Side-chain swaps in a minibinder against a cyanobacterial DUF4262 protein

The site on this DUF4262 domain-containing protein from Cyanobacteriota posed a mixed chemical problem. Its strands displayed apolar side chains among polar ones, and the neighbouring loops were rich in carboxylates. A binder had to cover the greasy surface without depriving the nearby charges of water or partners. All structures and binding effects described here came from a prediction model, and none was measured in the laboratory.

Target sequence: MVWAFSLSAECGAEQVAAEQFAQHFDGLSWVLANGQQSQCHTAVFQDIEENWWCQVCPSGISDMGIDRSDIAYQMTELGILLYQRLQSAPPFRYALVGVEVDEFRTYHELTSEATIPSFPGLVLGETVWRSLGASTLFRPFSTGYVWQPYEGEVYQPLMVSPDLKNKLSELLVLK

Starting binder, 76 residues: DRFEKKKRFLYAFALAQADLYGIDKDVADELVDAFVRSGGDADAVRAAYERLAGRSDPREAYLLSLVYRQAMRYAN

Predicted structure:
Amino acid sequence: MVWAFSLSAECGAEQVAAEQFAQHFDGLSWVLANGQQSQCHTAVFQDIEENWWCQVCPSGISDMGIDRSDIAYQMTELGILLYQRLQSAPPFRYALVGVEVDEFRTYHELTSEATIPSFPGLVLGETVWRSLGASTLFRPFSTGYVWQPYEGEVYQPLMVSPDLKNKLSELLVLK
Amino acid sequence: DRFEKKKRFLYAFALAQADLYGIDKDVADELVDAFVRSGGDADAVRAAYERLAGRSDPREAYLLSLVYRQAMRYAN
């Protein structure tokens, strides 16, 4: 099975907000710990509720399955870099990094859920967070944003990788 | 008009995903065409997905799976 790893952000009712969000990421490049280069590609689209999304996909994601630990570590490294960049992004309403996270919840779907038991990596603008009942499961992410902290991808690589854990800890301190 | 919005959003979604991953969108457009021709019938969309995925390379099949998931959110 082939899958895609990305950051998806719902940017609200204005197309220009999603386009400005995309410009913050488009063409951005990183050199990963394994020496590979990854470059961000973006797409902007509108959902059925007429809210605009930006999806950010770092290149170099394998067409191989996600059941290998080295791929999970690579995805987790990219996830941390995406969240680090997200802390300075233009305004958005909510966002998530992960596998198959394109349009993961419309606004109505998000606000209609009876329970949000665990959603590691979900970043909410404060207005959205308050409209969801201001759950204490969320912690500060950046000015005006809260999140359930990111835990990495499959195999919990943050639990077994001191380097990735240190990178995430730097992200949490910089809030 | 609600169905017209679903058609417009599915074609736009398929294009956006194809561009994002650098995959030819033709096979995904065929799936959206099947959604449109069937009036959003879930069984017809599933049958079209299975037929198209069975003859597509892995990257095309992945794009199909994204568009299929979205189409099923809109299906009856």
């Amino acid at each position: 099975m082939v899958w895609a790893f990305s950051l998806s952000a719902e940017c609200g009712a204005e197309q220009v907000a999603a386009e400005q969000f995309a410009q913050h990421f488009d063409g951005l490049s990183w050199v990963l710990a394994n020496g590979q280069q990854s470059q961000c590609h973006t797409a902007v689209f509108q959902d059925i509720e007429e809210n605009w999304w930006c999806q950010v996909c770092p290149s170099g994601i394998s067409d191989m399955g996600i059941d290998r630990s080295d791929i999970a570590y690579q995805m987790t490294e990219l996830g941390i870099l995406l969240y680090q960049r997200l802390q300075s992004a233009p305004p958005f309403r909510y966002a998530l990094v992960g596998v198959e996270v394109d349009e993961f919840r419309t606004y109505h779907e998000l606000t209609s859920e009876a329970t949000i038991p665990s959603f590691p990596g979900l970043v909410l603008g404060e207005t959205v967070w308050r409209s969801l009942g201001a759950s204490t499961l969320f912690r500060p992410f950046s000015t005006g944003y809260v999140w359930q902290p990111y835990e990495g991808e499959v195999y919990q690589p943050l639990m077994v990788s001191p380097d990735l854990k240190n990178k995430l800890s730097e992200l949490l301190v910089l809030k | 008009d609600r169905f017209e919005k679903k058609k417009r959003f599915l074609y736009a979604f398929a294009l956006a995903q194809a561009d994002l991953y650098g995959i030819d969108k033709d096979v995904a457009d065929e799936l959206v065409d099947a959604f449109v021709r069937s009036g959003g019938d879930a069984d017809a969309v599933r049958a079209a997905y299975e037929r198209l995925a069975g003859r597509s390379d892995p990257r095309e099949a992945y794009l199909l799976s994204l568009v299929y998931r979205q189409a099923m959110r809109y299906a009856n």

The starting binder met the target with two helices. From helix 1, Phe9 lay against target residues Gln46, Asp47, Ile48 and Glu50, while Phe13 and Ala16 covered target Phe45, and Leu20 and Tyr21 rested further along the strands. From helix 4, Tyr62 met the target's N-terminal loop, and Arg59, Arg69 and Arg73 formed salt bridges with acidic target residues. Each variant was built on the current lead, initially this design, and compared with it.

Variant 1. F9W, F13G and R59M together gave a predicted loss, and the starting design remained the current lead. Binder Phe9 had covered the target's Gln46–Glu50 stretch, Phe13 had touched target Phe45 and Asp102, and Arg59 had paired with target Asp63. The model could not place the variant reliably. Tryptophan may have been too bulky, glycine removed a ring and tends to weaken helices, and methionine could not form a salt bridge, but these effects were not separable.

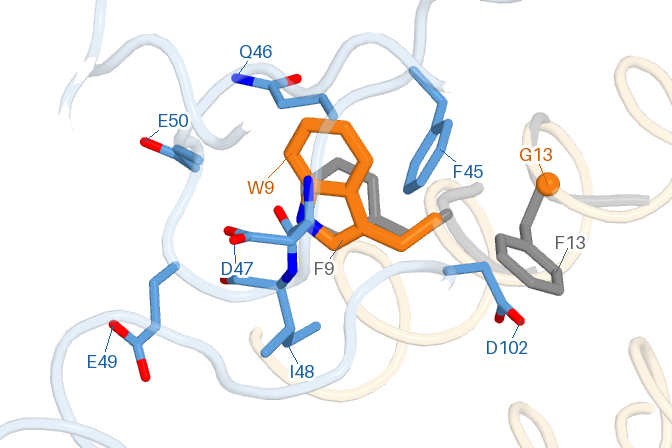
F9W and F13G laid onto the earlier pose near target Phe45, the Gln46–Glu50 stretch and Asp102, with old side chains in gray, new ones in orange and target residues in blue. In every panel, a dashed line is a polar contact in that particular model; some don't hold up in repeat predictions, and the text doesn't count them.

Variant 2. The pair F9I and L66F was predicted to be neutral and was not carried forward. The binder adopted a different pose. Ile9 only grazed target Glu100, away from the stretch that Phe9 had covered, and binder residue 66, formerly just brushing target Asp102, now rested as phenylalanine on target Ile66 and Ala72. The unchanged outcome therefore did not show that isoleucine could do the job of Phe9 at the original site.

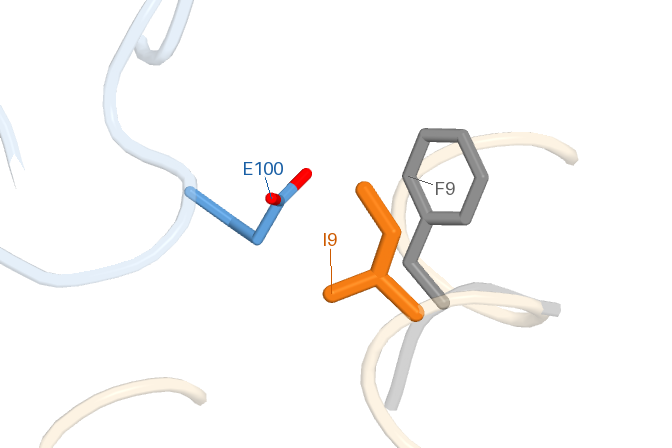
F9I beside target Glu100, with the old binder laid onto the new pose.

Variant 3. With F9H and R69E, predicted affinity was lower, so both were discarded. Binder Arg69 had formed salt bridges with target Glu100 and Asp102, and glutamate would have brought a like charge to that pair. Histidine kept a ring at position 9, but a smaller and more polar one to set against target Ile48. No dependable complex emerged, leaving repulsion as a plausible but unproven cause.

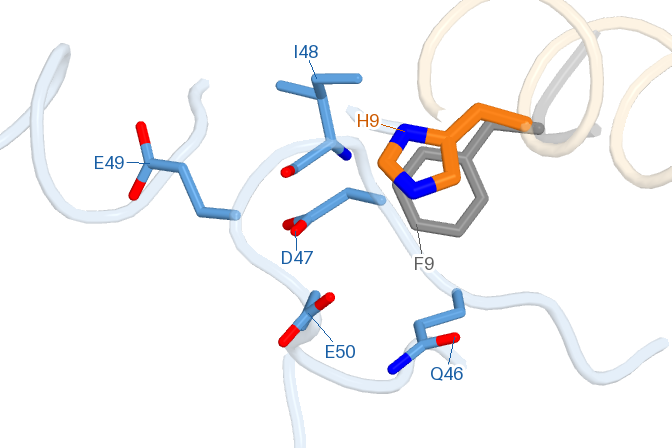
F9H laid onto the earlier pose, alongside target Gln46 through Glu50.

Variant 4. K5N with Y21N made a poorer predicted binder, and the current lead stood. In helix 1, Lys5 had paired with target Glu50, while Tyr21 had leaned on target Ala4 and Cys57 and hydrogen-bonded to Gln55. Short, neutral asparagine offered neither the charge of the first nor the broad ring of the second, and it is a weak helix former. The variant's position on the target was uncertain.

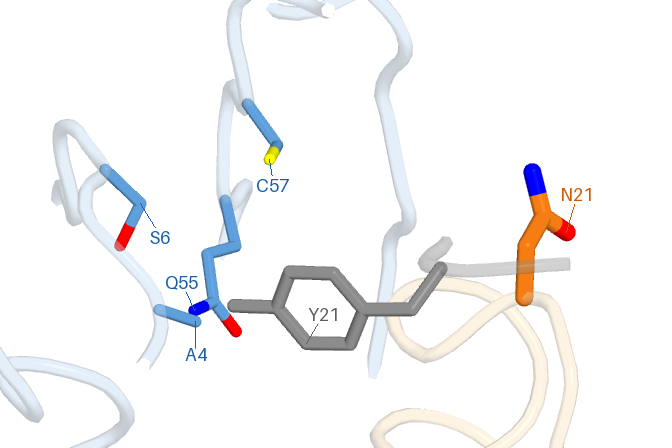
Y21N laid onto the earlier pose, with target Ala4, Ser6, Gln55 and Cys57.

Variant 5. The swaps F9L and F13E were predicted to be deleterious and were not kept. They removed two rings on successive turns of helix 1, and no credible pose remained. Leucine preserved the apolar character of position 9 but not its flat face. Glutamate at position 13 would have placed a charge against target Phe45 and close to Asp102, probably an unfavourable setting on both counts.

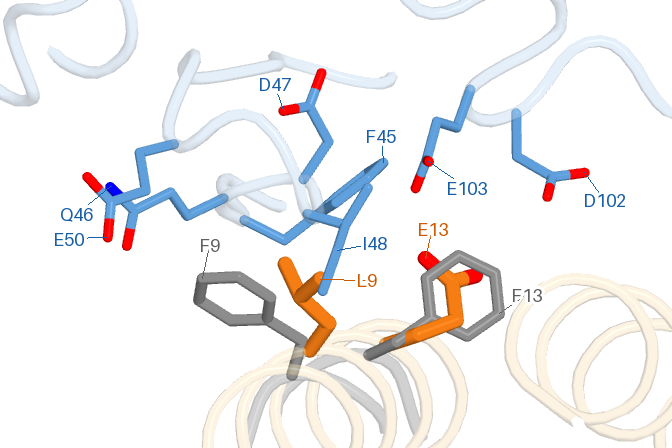
F9L and F13E laid onto the earlier pose, near target Phe45, Ile48, Glu50 and Asp102.

Variant 6. A design carrying F9L, Q17M and R59K was less likely to bind, by the model, and was set aside. Besides losing the Phe9 ring, it replaced binder Gln17, a hydrogen-bond partner of target Gln55, with a largely apolar side chain. Lysine retained the charge that Arg59 had presented to target Asp63 and seemed the mildest swap, although the lack of a trustworthy pose prevented any assignment of blame.

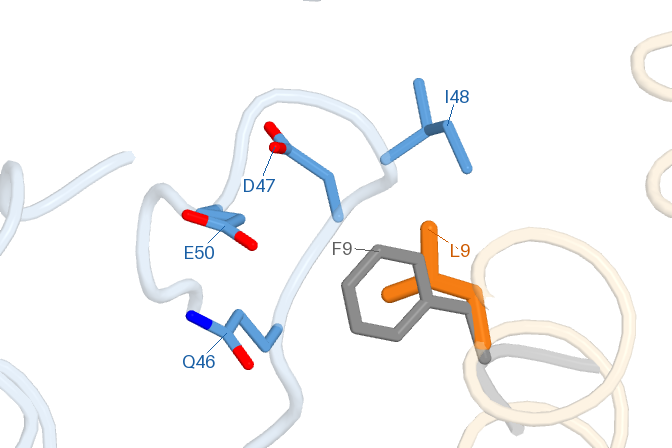
F9L laid onto the earlier pose, with target Gln46, Asp47, Ile48 and Glu50.

Variant 7. Combining F13Y, Q17D and Q70N produced a predicted loss, leaving the current lead unchanged. Binder Gln17 and Gln70 had hydrogen-bonded to target Gln55 and Glu103, respectively, and each replacement was one methylene shorter and may have fallen out of reach. Aspartate also added negative charge, and tyrosine added a hydroxyl to the ring covering target Phe45. The model did not settle on a binding arrangement.

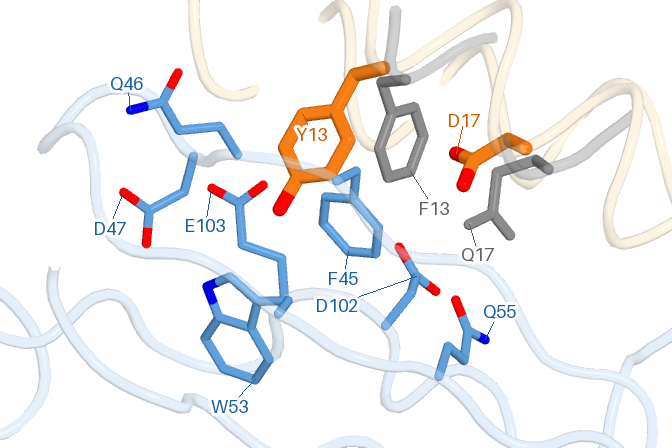
F13Y and Q17D laid onto the earlier pose, among target residues including Phe45, Trp53, Gln55 and Asp102.

Variant 8. Predicted affinity was lower for K6E, F9E and L20G, and none was retained. Binder Leu20 had nestled among the target strand residues His41, Thr42, Ala43, Gln55 and Cys57, which glycine would have left uncovered. Lys6 had only skimmed target Ile48, but the swaps at positions 6 and 9 would have brought carboxylates toward target Asp47 and Glu50. Lost packing and repulsion may both have contributed to the absence of a reliable pose.

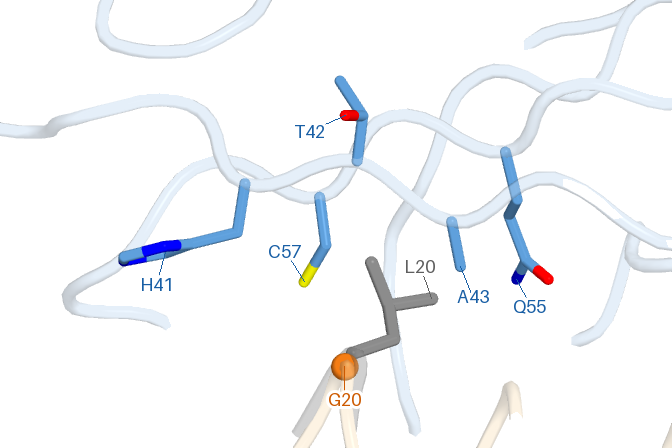
L20G laid onto the earlier pose, facing target His41, Thr42, Ala43, Gln55 and Cys57.

Variant 9. K6A, A16L and R69Q yielded a poorer predicted binder that was not pursued. Binder Ala16 had sat directly against target Phe45, where leucine may not have had room. Glutamine at position 69 could donate hydrogen bonds but could not balance the charges of target Glu100 and Asp102. Lys6 had little contact to lose. These readings rested on the old interface, since the new one was unresolved.

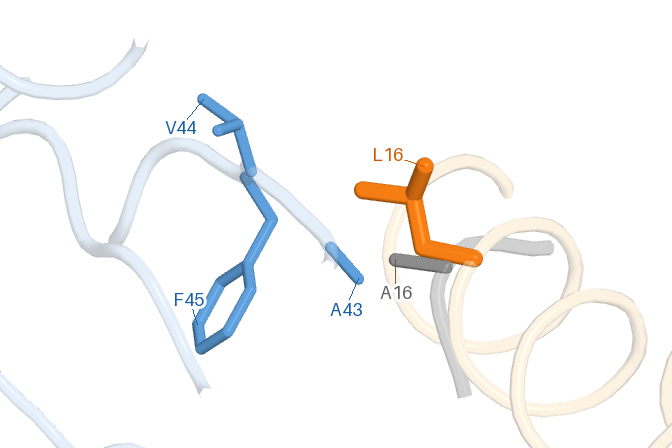
A16L laid onto the earlier pose, opposite target Ala43, Val44 and Phe45.

Variant 10. A47R, Y62F and L66I brought a large predicted gain, and this variant became the current lead. Binder Tyr62 had lain against target Val2, Trp3 and Ala4, hydrogen-bonding to the Ala4 backbone. Phe62 kept Val2 and Ala4 but gave up Trp3 and that bond. Binder residue 66 traded a glancing contact with target Asp102 for one with Ala4, and residue 47, in helix 3, had no persistent target contact before or after. A more apolar ring may have suited this small hydrophobic patch, but no swap was tested alone and the contacts did not account for so large a gain. The binder also lost the Tyr21 hydrogen bond to target Gln55 and the Arg59 salt bridge to target Asp63, suggesting that both were dispensable.

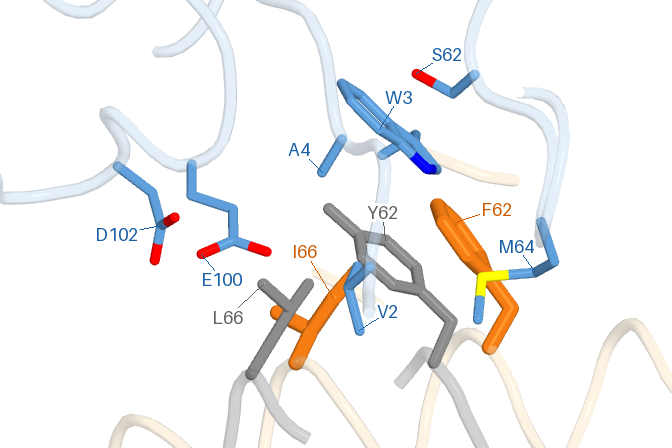
Y62F and L66I, with target residues including Val2, Trp3, Ala4 and Asp102.

Variant 11. Q17R, Y21P and R69L caused a large predicted loss and were rejected. In the current lead, binder Gln17 bonded to target Gln55, Tyr21 touched target Cys57, and Arg69 lay along target Glu100 while pairing with Asp102. Proline probably distorted helix 1, arginine may have been too long for the Gln55 contact, and leucine offered the acidic loop no countercharge. No convincing complex was obtained.

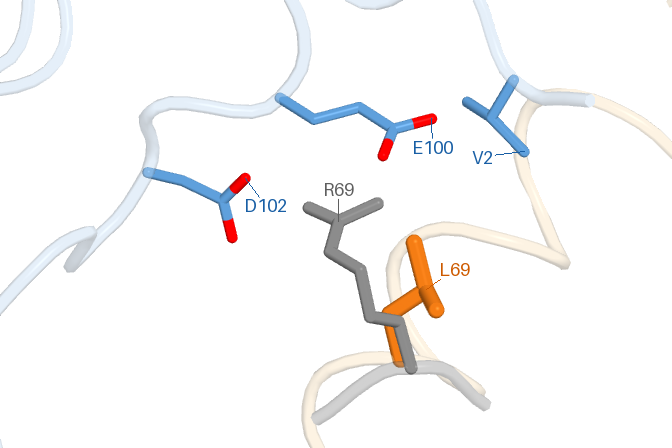
R69L laid onto the earlier pose, near target Val2, Glu100 and Asp102.

Variant 12. F13S with R69S was far less likely to bind, by the model, so the current lead was retained. Serine was too small to replace the Phe13 ring over target Phe45, and it lacked the length and charge with which Arg69 had engaged target Glu100 and Asp102. Each binding helix thus presumably lost an anchor, consistent with the model's failure to dock the variant securely.

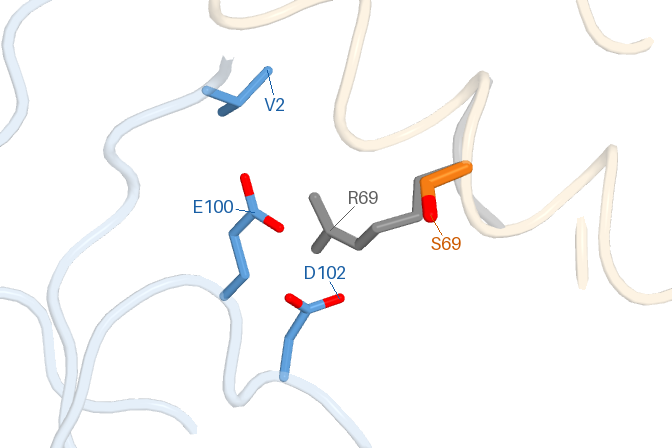
R69S laid onto the earlier pose, with target Val2, Glu100 and Asp102.

Variant 13. For F9I, F13L and Y74S, predicted affinity was much lower, and the swaps were dropped. The binder's Phe9 and Tyr74 had both contacted target Ile48, and Phe13 had covered target Phe45. No well-defined pose survived the removal of these rings. Positions 9 and 13 stayed hydrophobic, hinting that aromatic shape mattered, although the loss of Tyr74 could also have been responsible.

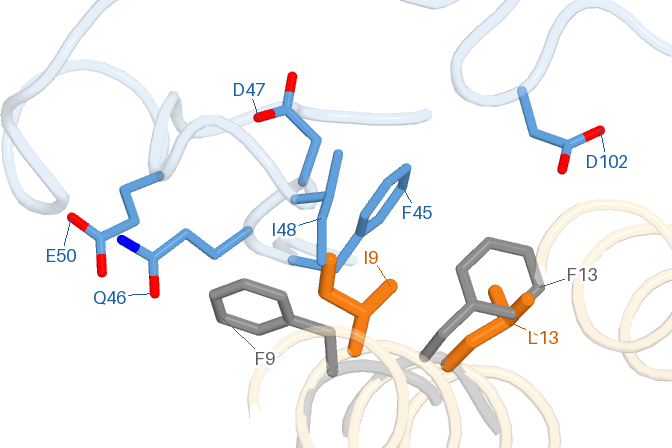
F9I and F13L laid onto the earlier pose, by target Phe45, Asp47, Ile48 and Asp102.

Variant 14. R37E and S56A were predicted to be strongly beneficial, and both were carried forward in a new current lead. Neither binder position, in helix 2 and a loop respectively, had a lasting target contact before or after. The contacts of helix 1 nevertheless shifted. Arg8 gained a hydrogen bond to the backbone of target Asp47, and Phe9 left target Gln46 and picked up Phe45 and Glu103, while Lys5 lost its packing and salt bridge with target Glu50. The swaps may have acted through the binder's own fold, but the contacts did not reveal how.

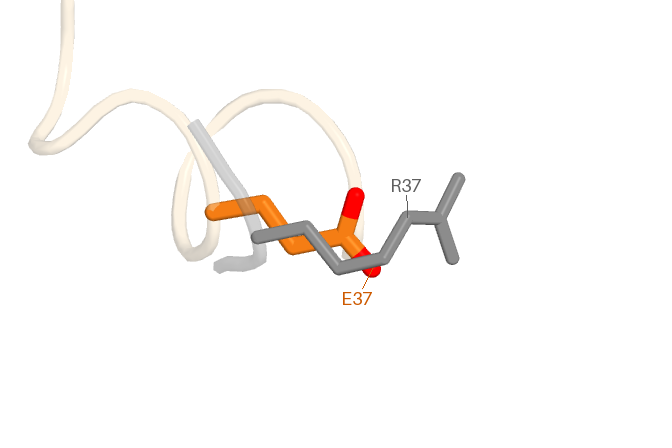
R37E, with no target residue close enough to be drawn.

Variant 15. R2Q, L20M and F62D made a much poorer predicted binder and were not adopted. Binder Arg2 had only brushed target Ile48, whereas Phe62 had spanned target Val2, Ala4, Ser62 and Asp63. Aspartate would have removed that cover and put a like charge near Asp63. Methionine was a gentler swap, though it may have fitted the strands around target Ala43 and Cys57 less snugly than Leu20. The predicted placement was too uncertain to distinguish these effects.

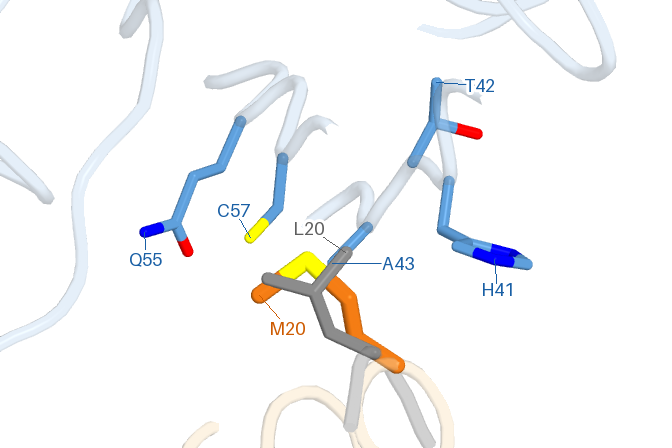
L20M, with target His41, Thr42, Ala43, Gln55 and Cys57.

Variant 16. A large predicted loss followed F13W, Q17S and S65V, and the current lead was kept. The binder moved to another pose. Its residue 13 left target Phe45 and Asp102 for target Ile66 and Val99, and Ser17 found no stable partner to replace target Gln55. Binder residue 65, formerly just grazing target Val2, now lay as valine against target Tyr155. The larger ring and missing amide may have disfavoured the original fit, and the new apolar contacts apparently did not compensate.

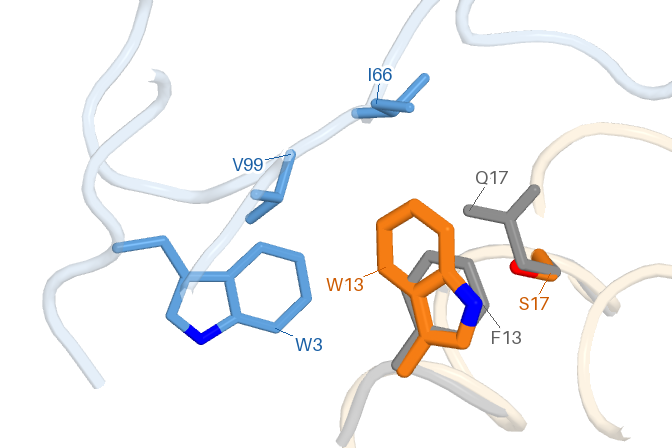
F13W and Q17S with target Trp3, Ile66 and Val99, the old binder laid onto the new pose.

The best design overall was variant 14, which carried R37E, A47R, S56A, Y62F and L66I. It had a confidently modelled interface and was a far better predicted binder than the starting design.

Final binder: DRFEKKKRFLYAFALAQADLYGIDKDVADELVDAFVESGGDADAVRRAYERLAGRADPREAFLLSIVYRQAMRYAN

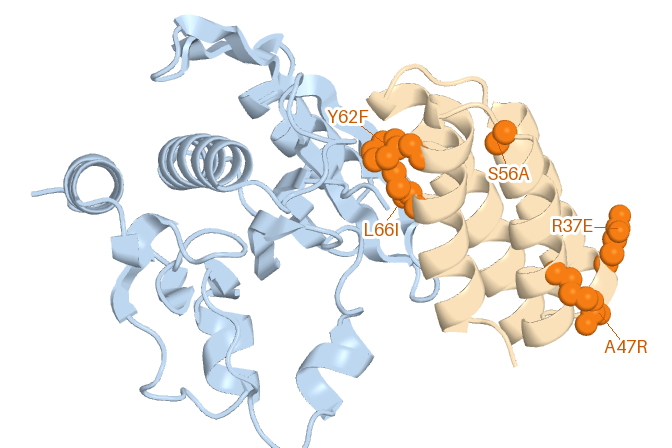
The whole final complex, with the target in pale blue, the binder in pale orange and side chains that differ from the start as orange spheres.

The predictions favoured a binder whose helix 1 laid apolar side chains along the target's strands: phenylalanines at positions 9 and 13 and a small alanine at 16 around target Phe45, leucine at 20 over target Ala43 and Cys57, and Tyr21 alongside. Polar partners completed this face, with Gln17 reaching target Gln55 and Arg8 bonding to target Gln46 and the Asp47 backbone. On helix 4, the favoured design had Phe62 and Ile66 over target Ala4 and Tyr74 against target Ile48. It met the acidic patch with long hydrogen-bond donors, pairing Arg69 with target Glu100 and Asp102, Gln70 with Asp102, and Arg73 with Glu103 and Glu109.

The predictions disfavoured variants that put carboxylates on the binding face, removed the Arg69 charge, resized the helix 1 rings, or introduced glycine or proline into that helix. Salt bridges to target Glu50 and Asp63 appeared optional, and positions outside the interface deserved attention. Because swaps always came in groups, these preferences were inferences about individual positions, and actual binding remained untested.